# Nanobody mutations against a CYTH domain-containing protein

The target is a CYTH domain-containing protein from Actinosynnema sp. ALI-1.44.

Target sequence: MGAPVRDKRPTRTVGVEYEYKWCVDTIDAAKDPHGFLSATVFDRHLGDVSDVVTVVQSTMYLDDERLALADAGHSLGCVVNTGALSSIAWIRLKQTILWTGRRDCLEIAERVPPEDIGRLVDAREVLPIDYARRTGMVSGRLAPVGVATQTRYKRTAVFTDSPAGMAYSVDVVEFRSPDDPATPLSRYSCLEIETNGSEHHALRQLDRLADDITDWLGTSQETATKGQLATWVTHPDHRS

Starting nanobody, numbered sequentially like the target: EVQLVESGGGLVQAGGSLRLSCVASGITIGKYQLAWYRQPPGNERDWVATIFKGKINYADSVKGRFTVSRDNAKNTLYLQMNSLEPEDTATYYCWDNHFDIWGQGTLVTVSS

Predicted complex (target, then binder):
């Protein structure tokens, strides 16, 4: 039996993601995510909207003993998918650059074979890990600190006044300890809107949609990352 | 297995043309929003073009010079790049927005 065909060059991406997030636990978005994502607030800003696609994925967050990433609002995680997407796994660093409402986040990601994740959690040949170490974001050993398992009900669209694409989703998240990942410790749901487009016009449209969403929901934006929330479940003394 | 594989990059003189390909496996390209992005050396990703539901949108910097097309039978997205300028030098990526899947990229170098 021959070895499986492998791509020897890893897929790596580096770029800025622009996002807004609202906690929607009290709004029951998780009971009807399709209906929630069909709200008229989106119609005013978006054309060419996709059907809802459901994505189930799990992130094992990594940090040093000081929890330096979580304390700074950054995250490093191993992302795995289920079902038809199960061949896709990533090690992904998210470094918060600016967060004054919109979170501007440097995302550095490397696709890895899912079976290799255990071996790669502190491997210097992995670009996001190497970057976090070379820039001093972490020190000492990296270890799992939290797990988030989520179901994402996702739509994609383009803005009516900008050709760049965007995505928005209701995410239903269960946070778990790495030591007992089968037992959910807490639940969280959020609405996210995001784009990878850095054009001024696209970012203005994202900001305007976010203003209308804040008015629609009657609540301010989330101030914690999913990585922080996942970490704080078992490390509540780091929550400020 | 789900992946996107770009090809067709290379060295070309200013004013020249290249055609890039993005071959998908494990997903059907006609169902999802796909995009071309590029990453100039030492810089962040720039959006190039999006195709969804038969509509194609282009960044202002490439409009009129670049053309996206699709071959559903080959599950392949194309980027035809004409009138190339040195500022078009970048690694070009194909991206699926629904599943957040990127290809490995293909390098385009435009020399004067």
């Amino acid at each position: 039996m021959g070895a499986p065909v492998r791509d020897k060059r890893p897929t790596r991406t580096v770029g800025v993601e622009y996002e807004y997030k609202w906690c929607v636990d009290t709004i029951d978005a998780a009971k009807d995510p399709h209906g929630f994502l069909s709200a008229t607030v989106f119609d005013r800003h978006l054309g060419d909207v996709s059907d809802v696609v459901t994505v189930v994925q799990s992130t094992m967050y990594l940090d040093d003993e000081r929890l330096a990433l979580a304390d700074a609002g950054h995250s490093l995680g191993c992302v795995v998918n289920t079902g038809a997407l199960s061949s896709i796994a990533w090690i992904r660093l998210k470094q918060t650059i600016l967060w004054t409402g919109r979170r501007d986040c440097l995302e550095i990601a490397e696709r890895v074979p899912p079976e290799d994740i255990g071996r790669l959690v502190d491997a210097r040949e992995v670009l996001p890990i190497d970057y976090a170490r070379r820039t001093g974001m972490v020190s000492g050993r990296l270890a799992p600190v939290g797990v988030a398992t989520q179901t994402r009900y996702k739509r994609t669209a383009v803005f009516t006044d900008s050709p760049a694409g965007m995505a928005y989703s209701v995410d239903v998240v269960e946070f778990r300890s790495p030591d007992d990942p089968a037992t959910p410790l807490s639940r969280y749901s959020c609405l996210e809107i995001e784009t990878n487009g850095s054009e001024h016009h696209a970012l203005r449209q994202l900001d305007r949609l976010a203003d209308d969403i804040t008015d629609w929901l009657g609540t301010s934006q989330e101030t914690a990352t999913k990585g922080q929330l996942a970490t704080w479940v078992t490390h509540p003394d780091h929550r400020s | 297995e789900v992946q996107l594989v770009e090809s067709g990059g290379g060295l070309v003189q200013a004013g020249g043309s290249l055609r890039l390909s993005c071959v998908a496996s494990g997903i059907t390209i006609g169902k999802y929003q796909l995009a071309w992005y590029r990453q100039p050396p030492g810089n962040e990703r720039d959006w190039v073009a999006t195709i969804f539901k038969g509509k194609i949108n282009y960044a202002d910097s490439v409009k009129g010079r670049f053309t996206v097309s699709r071959d559903n039978a080959k599950n392949t997205l194309y980027l035809q790049m004409n009138s190339l300028e040195p500022e078009d030098t970048a690694t070009y990526y194909c991206w699926d927005n629904h599943f957040d899947i990127w290809g490995q990229g293909t390098l385009v170098t435009v020399s004067s």

All structures and binding outcomes here are computed predictions, not measurements.

## 1. Q33Y

If Q33Y were the only difference from the parent sequence, would predicted binding stay the same?

Result: No, it would fall sharply. In CDR1, Gln33 rests against target Thr156 and hydrogen-bonds to the target backbone at Ala157. Tyrosine keeps the Thr156 contact but bonds to Gly165 instead, apparently a poor substitute. Gln33 stays.

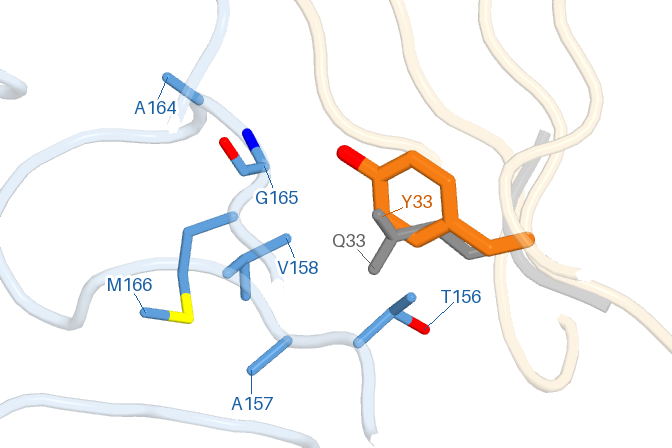
Q33Y near target Thr156, Ala157 and Gly165, with the old side chain gray, the new one orange and target residues blue. Each close-up shows one of several predicted models, with close polar atoms joined by dashes; the discussion ignores those that don't recur across predictions.

## 2. N97S

Does N97S undermine the parent sequence's predicted binding?

Result: Yes, it does. In CDR3, either residue touches target Thr156 and bonds through its backbone to target Lys154. Only asparagine also bonds to the backbone of target Met166, which serine is probably too short to reach. The mutation is dropped.

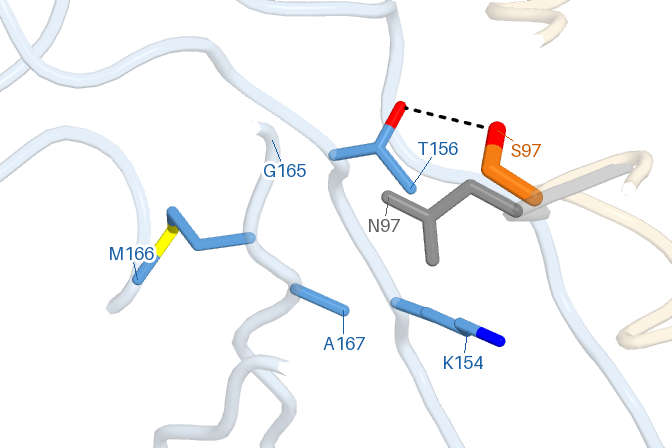
N97S with target Lys154, Thr156 and Met166.

## 3. I101D

Is the I101D mutant expected to bind worse?

Result: No, about equally. CDR3 position 101 trades hydrophobic contact with target Ile88 for a salt bridge to target Arg111. Having both neighbors may let it accept either chemistry. Ile101 is retained.

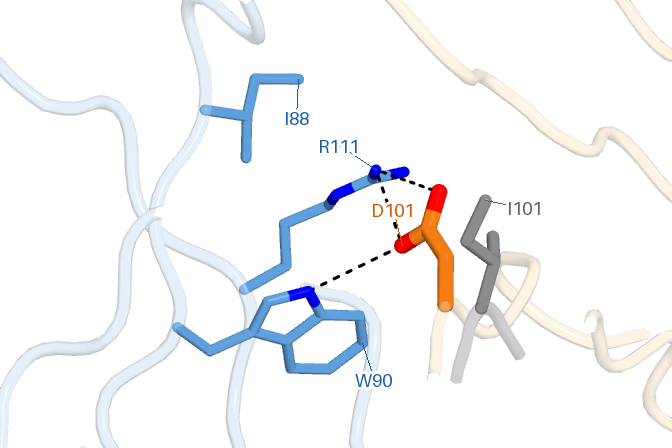
I101D with target Ile88, Trp90 and Arg111.

## 4. F99L

Does F99L favor or disfavor predicted binding?

Result: Neither, it seems. Phe99 in CDR3 covers a hydrophobic patch formed by target Val53, Val55 and Leu85. The smaller leucine keeps only Leu85, suggesting that full coverage is not essential. Phe99 remains.

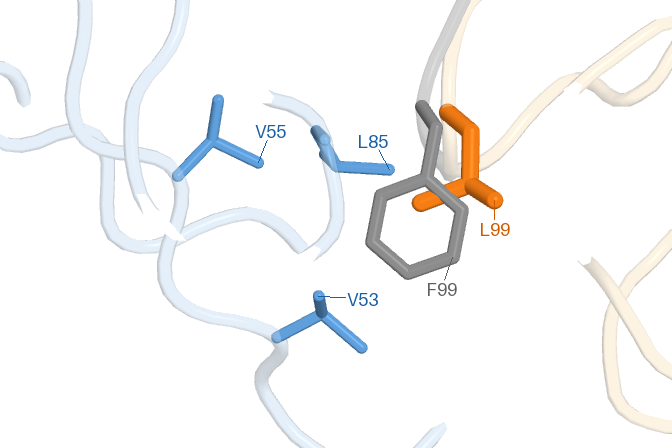
F99L with target Val53, Val55 and Leu85.

## 5. K55W and F99Y

If only K55W and F99Y set a mutant apart from the parent sequence, would predicted binding hold steady?

Result: No, it would drop steeply, and the mutant cannot be placed reliably on the target. Tryptophan removes the CDR2 charge that paired with target Asp48, while tyrosine adds a hydroxyl to a ring that lay on hydrophobic residues. Either could be responsible, and neither is kept.

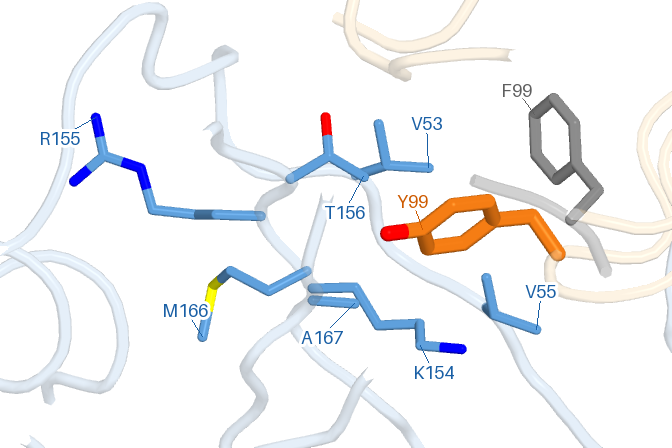
F99Y with target Val53, Val55 and Lys154.

## 6. Y32M

Does Y32M erode the parent sequence's modelled hold on the target?

Result: No, it builds on it. Tyr32 in CDR1 only grazes target Val53, and methionine makes no consistent contact here. Binder Lys53 gains contact with target Asp48, while binder His98 loses hydrogen bonds to target Ser50 and Thr156. These changes do not explain the gain. Y32M joins the parent sequence.

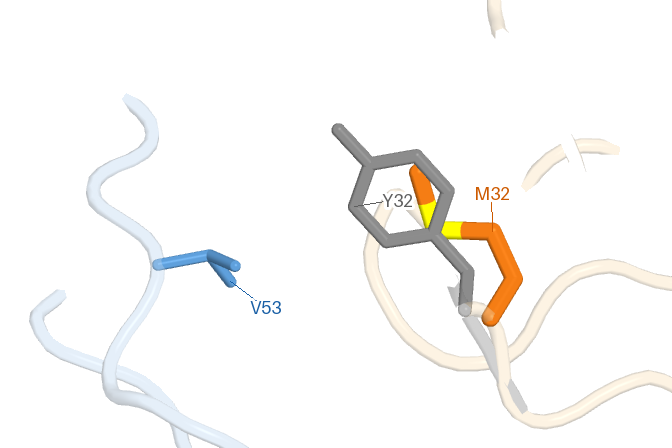
Y32M with target Val53.

## 7. F52G and N97R

Is the mutant with F52G and N97R predicted to bind worse?

Result: No, better, and in a shifted pose. Phe52 in CDR2 lay along target Asp48, Val49 and Ser50. Glycine hardly meets that loop, but the backbone of binder Lys53, Gly54 and Lys55 now hydrogen-bonds to Asp48, perhaps because the ring no longer intervenes.

Arg97 keeps asparagine's contacts with target Lys154 and Thr156. Its long side chain lies along target Gly165 and Met166, and bonds to Asn196 and the Gly165 backbone instead of the Met166 backbone. Credit cannot be divided between the mutations, and both are carried forward.

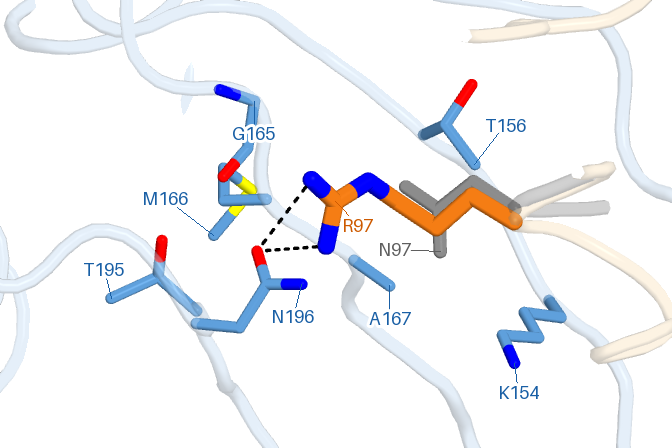
N97R with target Thr156, Gly165, Met166 and Asn196.

## 8. G52L

Does G52L help or hinder predicted binding?

Result: It hinders it. Where glycine only brushed target Asp48, leucine contacts Asp48, Val49, Ser50 and Ala157. However, the backbone bonds from binder residues 53 to 55 to Asp48 disappear, and the added packing apparently does not repay them. Gly52 stays.

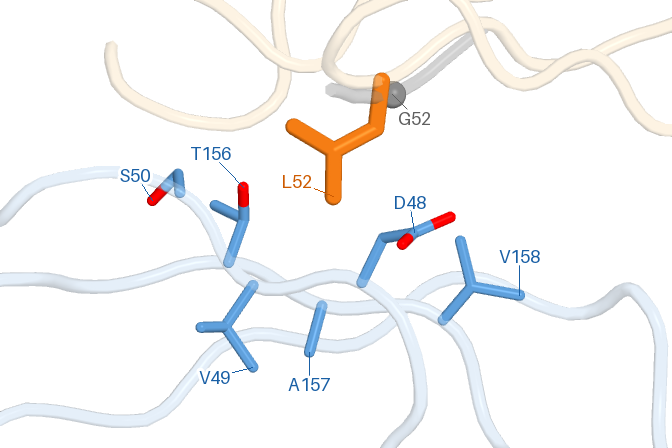
G52L with target Asp48, Val49, Ser50 and Ala157.

## 9. Q33L

With Q33L as the sole change to the parent sequence, would computed binding be unchanged?

Result: No, it would be much weaker. Leucine still touches target Thr156, but its side chain cannot hydrogen-bond to the Ala157 backbone. Binder Arg97 also loses its hold on target Gly165. Together with Q33Y, this suggests that the site prefers glutamine's slender, polar side chain, which is retained.

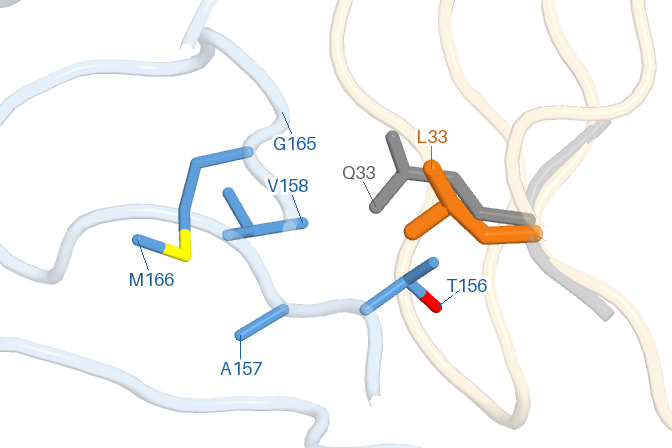
Q33L with target Thr156, Ala157 and Gly165.

## 10. G52L and N57Y

Do G52L and N57Y together undercut the parent sequence's predicted binding?

Result: No, the mutant keeps pace, in a shifted pose. Leu52 again lies along the target's Asp48 loop, and binder Lys53 and Gly54 lose their backbone bonds to Asp48. Binder Gln33 also loses its bond to target Ala157.

In CDR2, Asn57 touched only target Pro163, whereas tyrosine also reaches Val158 and hydrogen-bonds to Asp48. Since G52L alone does worse, Tyr57 appears to compensate. Neither mutation is adopted.

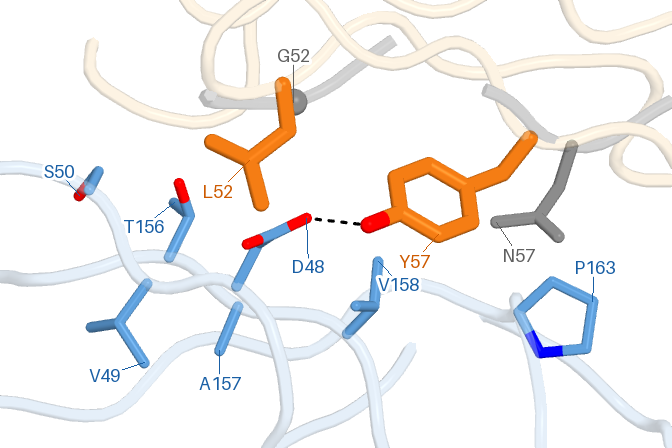
G52L and N57Y with target Asp48, Ser50, Val158 and Pro163.

## 11. K55D and D100K

Is a mutant carrying K55D and D100K expected to bind less well?

Result: Yes, far less well, with no dependable placement on the target. In the parent sequence, Lys55 sits against target Asp48, and Asp100 in CDR3 forms a salt bridge with target Arg92. Each reversal would bring like charges together, so repulsion is plausible, though neither can be singled out. Both are discarded.

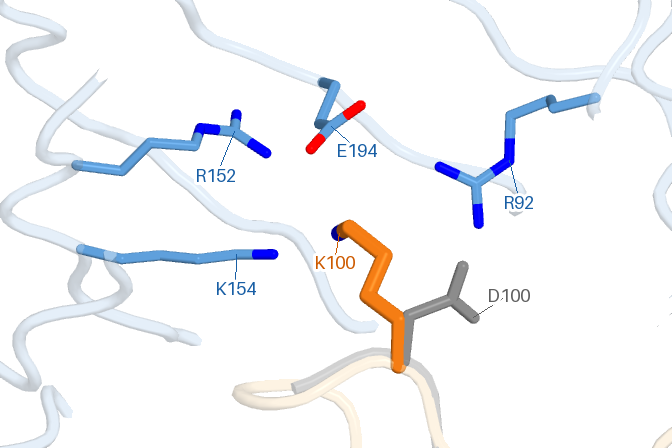
D100K, laid onto the parent sequence's pose, with target Arg92, Arg152, Lys154 and Glu194.

## 12. H98E

Does H98E work for or against predicted binding?

Result: Strongly against. In this parent sequence's model, His98 in CDR3 hydrogen-bonds to target Ser50 and Thr156, touches Val53 and makes a backbone bond to Lys154. Glutamate keeps Val53 and Thr156 but loses the other links, and binder Lys55 parts from target Asp48. A negative charge may also sit poorly near target Asp51. His98 stays.

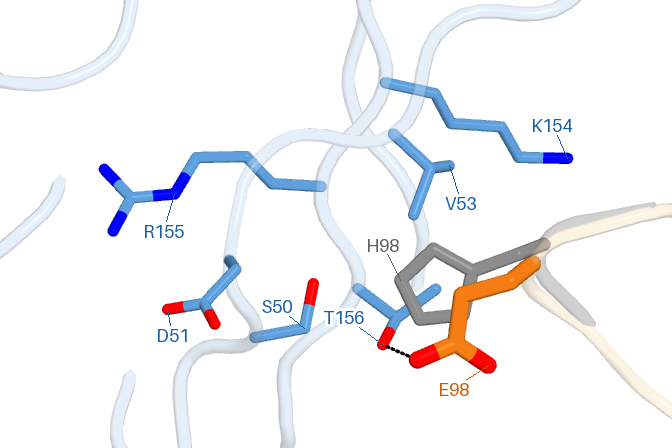
H98E with target Ser50, Asp51, Val53, Lys154 and Thr156.

## 13. R97K and D100E

If R97K and D100E were the only changes to the parent sequence, would predicted binding be preserved?

Result: No, it would fall greatly, although both conserve charge. Lys97 gains a salt bridge with target Glu194 but loses arginine's contacts with Gly165. Glu100 keeps the bridge to target Arg92 and adds Arg152 and Lys154, yet comes close to the like-charged Glu194. That repulsion or the lost Gly165 bond may outweigh the new bridges, but the effects cannot be separated. Neither mutation is kept.

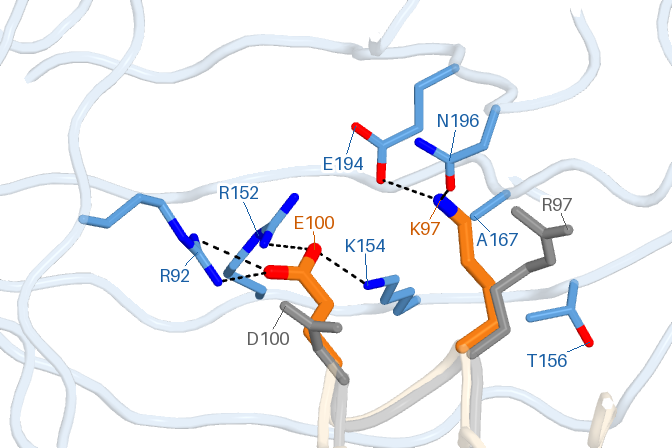
R97K and D100E with target Arg92, Arg152, Lys154 and Glu194.

## 14. K55S

Does K55S weaken the parent sequence's predicted grip?

Result: No, it strengthens it. Lys55 by now touches target Asp48 and bonds to it through the backbone, without a salt bridge. Serine preserves those contacts and adds a side-chain hydrogen bond. A short hydroxyl donor seems to suit this close approach better than a long, flexible lysine. K55S is kept.

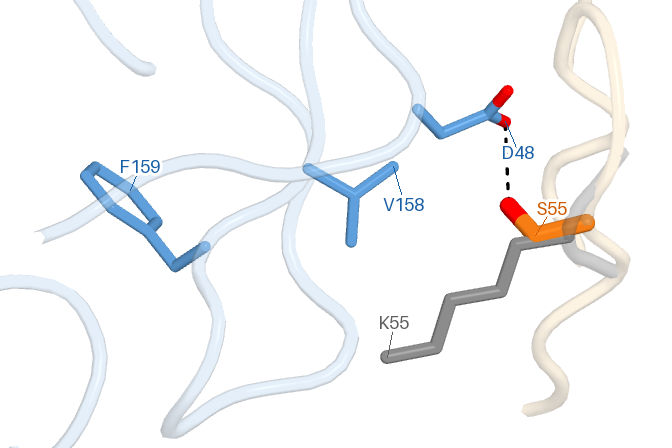
K55S with target Asp48, Val158 and Phe159.

## What does this target want from a binder?

The best design combines Y32M, F52G, K55S and N97R. It is predicted to bind far better than the starting nanobody, with a confidently modelled interface.

Final sequence: EVQLVESGGGLVQAGGSLRLSCVASGITIGKMQLAWYRQPPGNERDWVATIGKGSINYADSVKGRFTVSRDNAKNTLYLQMNSLEPEDTATYYCWDRHFDIWGQGTLVTVSS

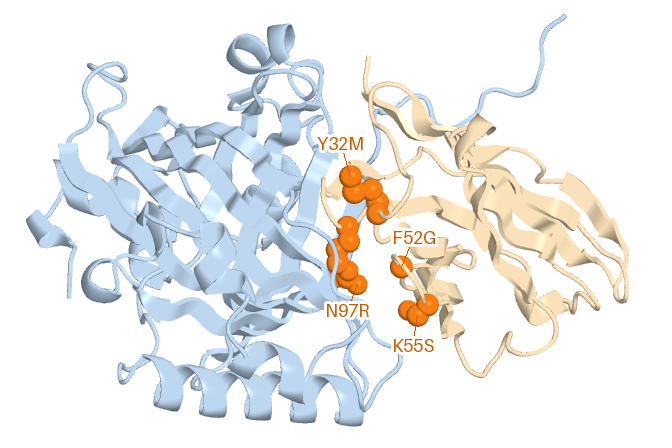
The final complex, with the target pale blue, the binder pale orange and side chains that differ from the start as orange spheres.

The predictions favor hydrogen bonding along the target's strands. Binder Gln33 reaches the Ala157 backbone, Arg97 engages Lys154, Gly165 and Asn196, and His98 links Ser50, Lys154 and Thr156. At target Asp48, they favor a close CDR2 backbone, with glycine at binder position 52 and serine at 55.

Binder Asp100 supplies a short acidic partner for target Arg92. Position 99 covers a hydrophobic patch with phenylalanine or leucine, and position 101 accepts isoleucine or aspartate. Methionine is preferred over tyrosine at 32 and touches target Val53 in the final model, though its benefit remains unexplained.

The predictions argue against tyrosine or leucine at binder position 33, serine at 97, glutamate at 98, and leucine at 52 without a compensating mutation. They also disfavor the pairs K55W with F99Y, K55D with D100K, and R97K with D100E. Extra packing or salt bridges alone do not guarantee better predicted binding, especially when existing hydrogen bonds are lost.